Client: The target is the lambda repressor-like protein PtxR: MSQNIFELFTDDPVEFNMKHLKAQLFMVLITLIRQKGWNQATAAHELSITKPRMSNLFKGYLDKFSIDALLHMLVRIGYKVDADFDPENKALPLVINLKKAML
The starting antibody Fv is: VH: EVQLVQSGAEVKKPGSSVKVSCKASGYTFTLPAMNWVRQAPGQGLEWMGEINMFVGLPFYAQKFQGRVTITADKSTSTAYMELSSLRSEDTAVYYCARDYSDDDDDDERQYWGQGTTVTVSS VL: DIQMTQSPSSLSASVGDRVTITCRISENDDDELAWYQQKPGKAPKLLIYAADKLADGVPSRFSGSGSGTDFTLTISSLQPEDFATYYCQHYDLGPWTFGQGTKLEIK

Predicted complex (target, then binder):
């Protein structure tokens, strides 16, 4: 539920980057849901989660959500994840795009 | 145990700005949203806005949009609220308050700072 | 957009009395409603969340009820430390909206 102070100061690059990605996904989800103008009940219904879980998303409880769960929510609100892979580009071999689903 | 400790009282002139700090101690890294609430003398509670400490995304009450800036410093576990273009009606006690988790097993620990008195006078 | 009205705005009561305070919300969206107690010079203290759930450390003489647009805080047997101002509060994915407060005074 709560995070401890040691998570602010991790030296583990895997853990740091995964939490950073999670925070970015939270920011995207919160922003998109606010743009929809939904109340809590509507947002919870559209994302197929409980109202308390919807509230905790907006409150930023990162440890209560997996990256899988966040991506599932993005798909449910009409987005898709596409990957562009270029192994010849050493600086940027992979781009993951979040796009509004056509149709 | 978690405590929220706010910066000290301030006396300000109209037209100036004030920046109030709120430091969490007994700290957990992913703080839920930190809220800012003010209370003018003899009046009720007025929500000003919030910020998620880790995500860094502020959300402001419409009344304060354009005058308030809420920020967070994760490395010091400190949130800030800055109110610009001060007027006499901004005289109030300013509180920070940490949200509680709605998923918790009936553990409803909500924490409030001690309050910061801001007086705006000429 | 949510308007919240508490009734009464003030009341006088004696130790041992049963007290009720009501809160009406302008829209029935089944969102979380909370009750707070505030004493002079102090920060507010959460009493009730989710309309009827007692916050940690709050005496059982406090209870909340209601749904939809009408909510009630009850103090079953008033104690000397209960003389304070009480606020209802609504949360819906961001803004906190507070009622105007109810001042409970000793008779």
């Amino acid at each position: 539920m709560s995070q401890n102070i040691f998570e602010l100061f991790t030296d583990d690059p895997v853990e740091f980057n995964m939490k950073h990605l999670k925070a970015q996904l939270f920011m995207v989800l919160i922003t998109l849901i606010r743009q929809k103008g939904w109340n809590q009940a509507t947002a919870a219904h559209e994302l197929s989660i409980t109202k308390p879980r919807m509230s905790n998303l907006f409150k930023g409880y990162l440890d209560k959500f997996s990256i899988d769960a966040l991506l599932h929510m993005l798909v449910r609100i009409g987005y898709k994840v596409d990957a562009d892979f270029d192994p010849e580009n050493k600086a940027l071999p992979l781009v993951i795009n979040l796009k509004k689903a056509m149709l | 145990e978690v405590q929220l400790v706010q910066s000290g009282a301030e006396v300000k002139k109209p037209g100036s700005s004030v920046k109030v700090s709120c430091k969490a101690s007994g700290y957990t890294f992913t703080l839920p949203a930190m809220n800012w609430v003010r209370q003018a003398p003899g009046q009720g509670l007025e929500w000003m806005g919030e910020i998620n400490m880790f995500v860094g995304l502020p959300f402001y009450a419409q009344k304060f949009q354009g005058r308030v800036t809420i920020t967070a410093d994760k490395s010091t576990s400190t949130a800030y609220m800055e109110l610009s273009s001060l007027r006499s009606e901004d005289t109030a006690v300013y509180y920070c308050a940490r949200d509680y988790s709605d998923d918790d097993d009936d553990d409803e620990r909500q924490y409030w700072g001690q309050g910061t008195t801001v007086t705006v006078s000429s | 957009d949510i308007q919240m009205t508490q009734s009464p705005s003030s009341l006088s009561a004696s130790v041992g009395d049963r007290v009720t305070i009501t809160c009406r919300i302008s829209e029935n969206d089944d969102d979380e409603l909370a009750w707070y107690q505030q004493k002079p010079g102090k920060a507010p203290k959460l009493l009730i969340y989710a309309a009827d759930k007692l916050a940690d450390g709050v005496p059982s003489r406090f209870s909340g009820s209601g749904s939809g647009t009408d909510f009630t805080l009850t103090i079953s047997s008033l104690q000397p430390e209960d003389f304070a101002t009480y606020y209802c509060q609504h949360y819906d994915l961001g803004p906190w909206t507070f009622g105007q407060g109810t001042k409970l005074e000793i008779k």

Consultant: Every structure and outcome here is computed, with no binding measured.

Client: I'll number each chain sequentially, marking binder residues VH or VL and leaving target residues bare. Round one is VH N52Y/S101Y. The asparagine hydrogen-bonds to K59's backbone, the serine to N56 and Y61.

Consultant: The calculation favors the pair, which becomes the baseline. VH Y52 lies against F26, I30, F58 and G60, hydrogen-bonding to R34 and F58's backbone. VH Y101 meets N56, Y61 and K64. The rings probably help by covering more surface, though neither can be credited alone.

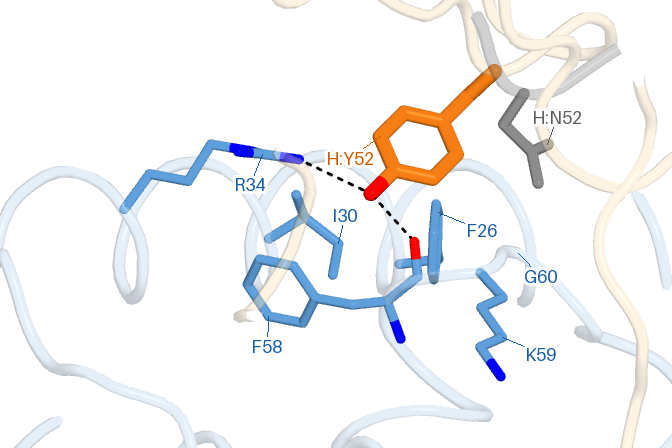
VH N52Y beside F26, I30, R34 and F58, with the old side chain gray, the new orange and target residues blue. In every panel, a dashed line is a polar contact in that particular model; the text follows the consensus of the predictions, so the two can differ.

Client: What about VH E108M with VL D31E? The glutamate rests on Y61; the aspartate has no stable contact.

Consultant: They are disfavored. The binder shifts, methionine only grazes Y61, and VL E31 finds no partner. Removing the VH charge may unsettle the fit.

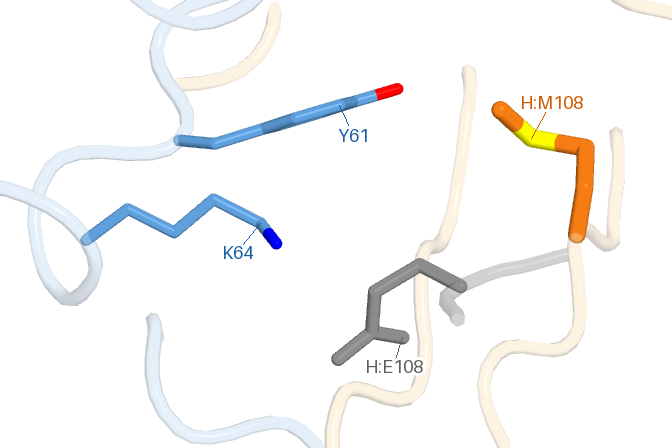
VH E108M near Y61 and K64.

Client: And VH Y101W with VL L93I? The tyrosine touches N56, Y61 and K64; the leucine, R34, N39, Q40 and F58.

Consultant: The calculation disfavors them. Tryptophan loses N56, while isoleucine reaches I33 and M54 but loses N39 and a backbone hydrogen bond to R34. Shape seems to matter even among similar side chains.

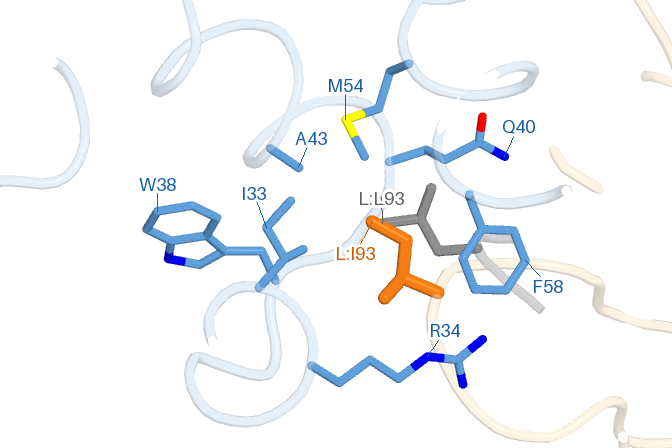
VL L93I among I33, Q40, M54 and F58.

Client: Next is VH F29W/L57W. The phenylalanine contacts F9 and K19, the leucine M27.

Consultant: This is disfavored. VH W29 adds no partners, and VH W57 trades M27 for T31, plausibly a poorer hydrophobic match.

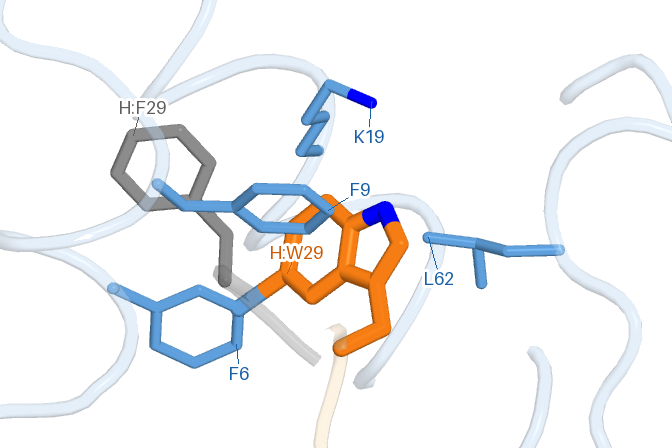
VH F29W near F9 and K19, with the old binder overlaid on the new pose.

Client: How does VH P32E/R109Y fare? The proline sits against Y61, which the arginine just brushes.

Consultant: The calculation is about neutral, so the baseline stays. VH E32 keeps Y61, and VH Y109 has no steady partner. New packing by VH L31 may offset losses that include VH A33's backbone bond to K59.

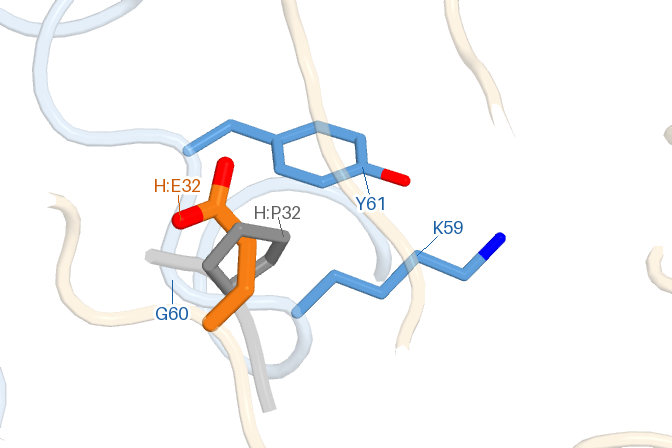
VH P32E beside K59, G60 and Y61.

Client: And VL D30F/D92Y? The first aspartate grazes K51; the second touches N39 and hydrogen-bonds to Q40's backbone.

Consultant: That pair is disfavored. VL F30 makes no lasting contact, and VL Y92 keeps N39 but loses the bond. This polar edge may suit small acidic groups better than rings.

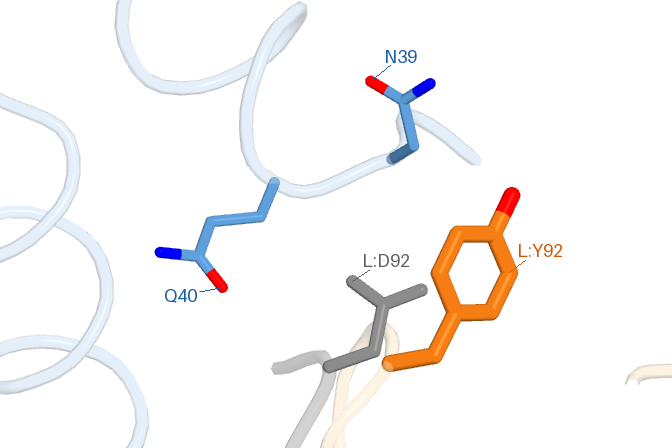
VL D92Y beside N39 and Q40.

Client: What of VH T28K/F59Q? The threonine skims F9, and the phenylalanine lies against R34.

Consultant: The calculation disfavors it. Lysine packs against F9 and glutamine still meets R34, but VH A33's bond to K59 and VH Y52's contact with F26 disappear. A ring may support arginine's flat charged group better than an amide does.

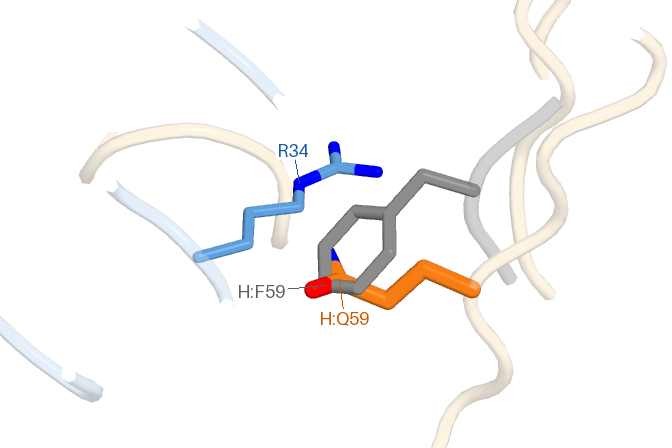
VH F59Q beside R34.

Client: Now VH Y52N/Y100E. The first tyrosine covers the patch around F58; the second makes a backbone hydrogen bond to K59.

Consultant: It is strongly disfavored. No reliable binding arrangement emerges, so new contacts cannot be read. Stripping out two central rings probably removes too much support.

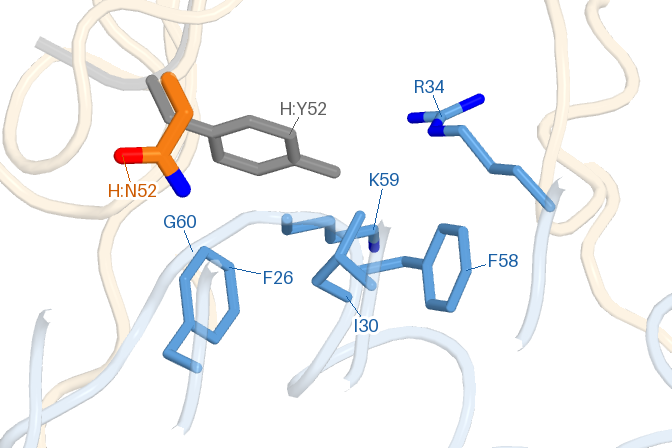
VH Y52N laid onto the earlier design's pose, near F26, I30 and F58.

Client: What about VH L31S/M53P? The leucine grazes G60, and the methionine has no regular contact.

Consultant: The calculation favors these changes, and both enter the baseline. Serine lightly touches G60 through D63, proline has no steady partner, and VL E32 gains Q40. The contacts explain little, though proline might stiffen the loop carrying VH Y52.

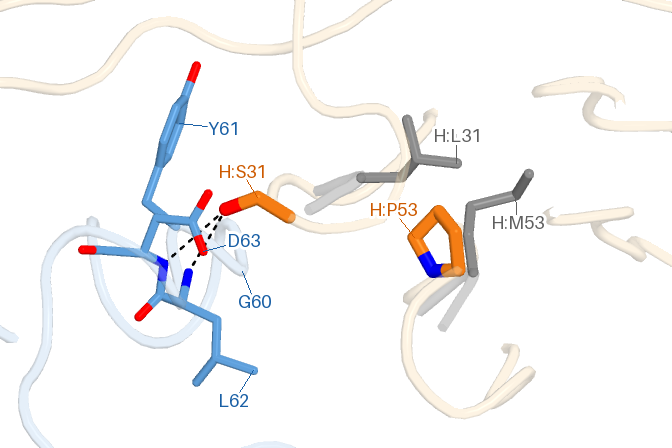
VH L31S/M53P with G60, Y61, L62 and D63.

Client: And VH Y52N/Y100D? The tyrosines still hold the F58 patch and K59, respectively.

Consultant: This is heavily disfavored, with no dependable placement of the binder. The shorter acid does not rescue the combination, and the cost of each change remains unseparated.

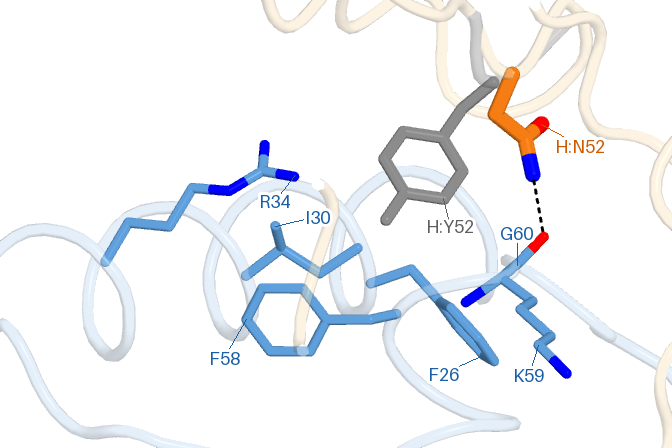
VH Y52N with F26, I30, R34 and F58.

Client: Next, VH S31L with VL L93F. The serine skims G60 through D63; the leucine contacts R34, N39, Q40, M54 and F58.

Consultant: The calculation strongly disfavors them. VH L31 brushes only G60. Phenylalanine adds W38 and A43, but VL E32 loses its packing on Q40, and VL Y91 loses S55 and K59. The ring may displace its neighbors, and undoing the serine may also cost something.

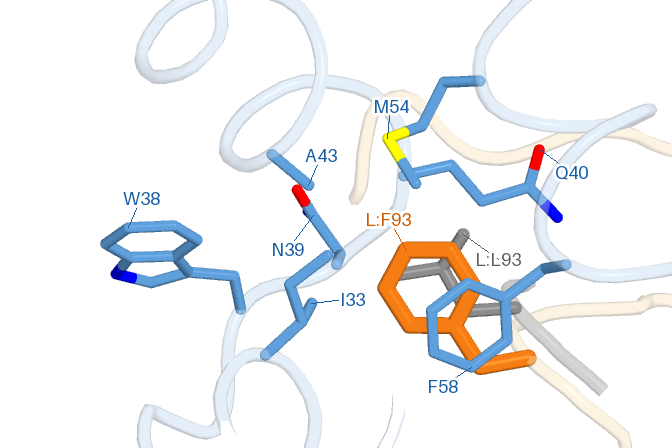
VL L93F among W38, Q40, A43 and F58.

Client: How about VH Y100E/Y101G? One tyrosine bonds to K59, and the other covers N56, Y61 and K64.

Consultant: It is disfavored by a wide margin. The binder moves, leaving glutamate grazing Y61 and glycine making a backbone bond to it. Salt bridges form elsewhere to K59 and K64, but apparently cannot replace the rings.

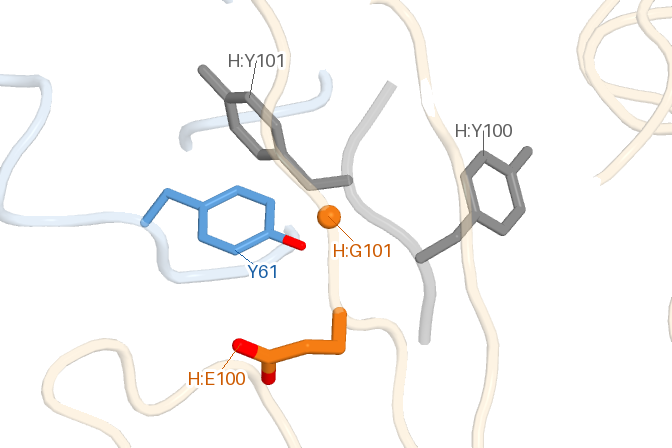
VH Y100E/Y101G near Y61, with the old binder overlaid on the new pose.

Client: And VH Y52R/L57T? The tyrosine spans the F58 patch and bonds to R34; the leucine lightly touches M27 and T31.

Consultant: The calculation sharply disfavors this. The binder shifts, and threonine has no stable contact. Arginine keeps I30 and F58 but puts positive charge beside R34, where repulsion is likely.

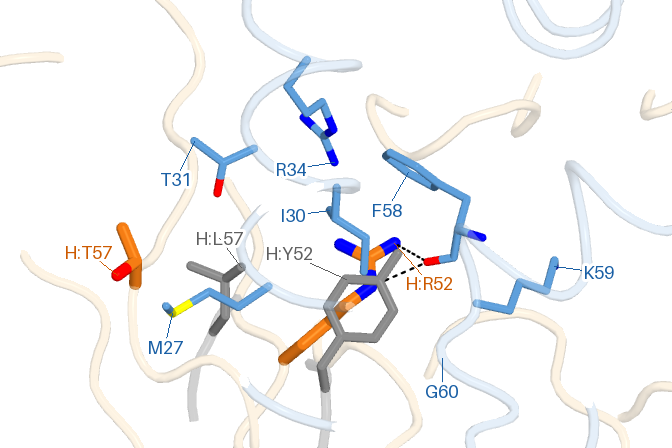
VH Y52R/L57T near M27, I30, R34 and F58.

Client: What about VL D31S/P95I? The aspartate now forms a salt bridge with K51; the proline has no steady partner.

Consultant: The pair is favored and joins the baseline. Neither new residue holds the target, but VL L93 gains A43 and a backbone bond to Q40. The salt bridge goes, as does VH Y52's bond to R34. Replacing proline may let the loop settle differently, though the contacts give no clear explanation.

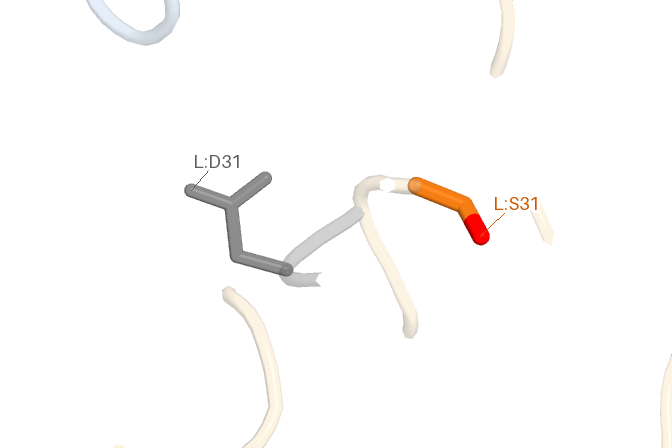
VL D31S, with the old binder overlaid on the new pose and no target residue close enough to draw.

Client: Then VH T30V/D106L? The threonine lacks a stable contact, and the aspartate pairs with K64.

Consultant: The calculation has no real preference, so the baseline stands. Neither replacement engages the target, suggesting this salt bridge is dispensable.

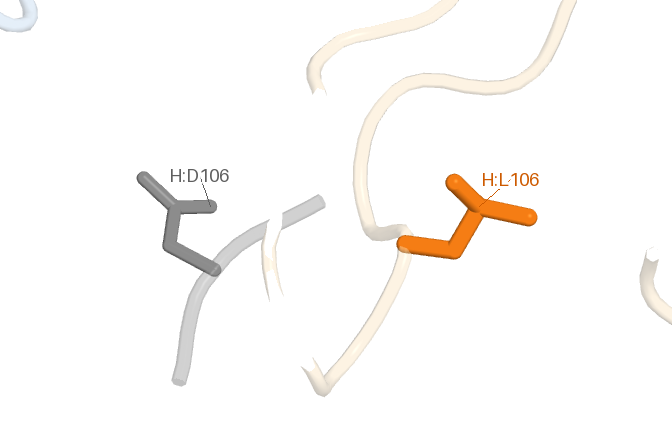
VH D106L, with the old binder overlaid on the new pose and no target residue within drawing range.

Client: How do VH L57A and VL G94W fare? The leucine rests on M27; the glycine brushes R34 and F58.

Consultant: They are disfavored. Alanine keeps M27, while tryptophan spreads over I33, N39, Q40, A43, M54 and F58. However, VL L93 loses its backbone bonds to R34 and Q40, so the ring probably competes for a site already filled.

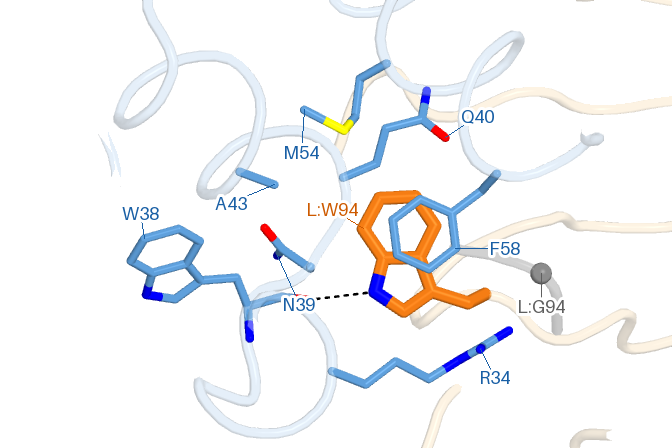
VL G94W among R34, Q40, M54 and F58.

Client: And VH Y100R with VL L93Y? The tyrosine packs against and hydrogen-bonds to K59; the leucine nestles among N39, Q40, A43, M54 and F58.

Consultant: The calculation disfavors the pair. Arginine makes only a backbone bond to K59. VL Y93 adds I33 and W38 but loses M54, and VL E32's bond to Q40 breaks. Extra bulk, or positive charge near K59, may outweigh the gains.

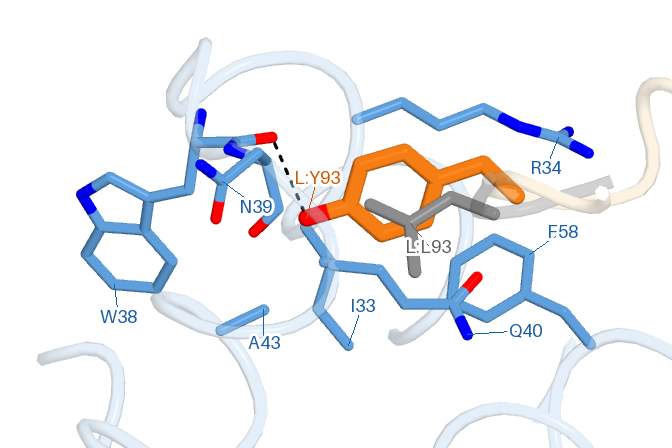
VL L93Y among I33, W38, Q40 and F58.

Client: Which design comes out best overall?

Consultant: The one carrying VH L31S/N52Y/M53P/S101Y and VL D31S/P95I, which the calculation strongly favors over the start and models with a confident interface: VH: EVQLVQSGAEVKKPGSSVKVSCKASGYTFTSPAMNWVRQAPGQGLEWMGEIYPFVGLPFYAQKFQGRVTITADKSTSTAYMELSSLRSEDTAVYYCARDYYDDDDDDERQYWGQGTTVTVSS VL: DIQMTQSPSSLSASVGDRVTITCRISENDDSELAWYQQKPGKAPKLLIYAADKLADGVPSRFSGSGSGTDFTLTISSLQPEDFATYYCQHYDLGIWTFGQGTKLEIK

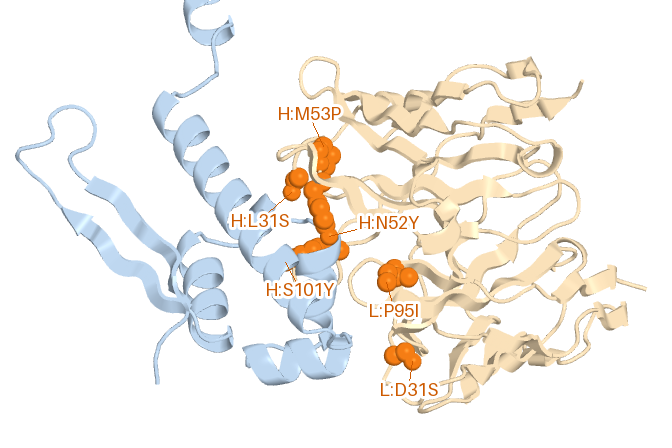
The final complex, with the target pale blue, the binder pale orange and changed side chains as orange spheres.

Client: So what does this target want from a binder?

Consultant: Since the changes came in pairs, single-position preferences are inferences. The predictions favor a tyrosine core: VH Y52 against F26, F58 and G60, VH Y100 on K59, and VH Y101 across N56, Y61 and K64. They also favor a medium-sized hydrophobic residue, VL L93, beside M54 and F58, with VH L57 on M27 and aromatic VH F59 on R34.

Around that core, the model pairs acids with basic residues: VH E50 with R34, VL D30 with K51, and VL E32 with K59. Loop positions with little direct contact also appear worth varying.

The predictions argue against trading the central tyrosines for small or charged residues, putting positive charge beside R34, or placing bulky rings at VL positions 92 to 94. Added contacts there repeatedly come at the expense of a neighbor's.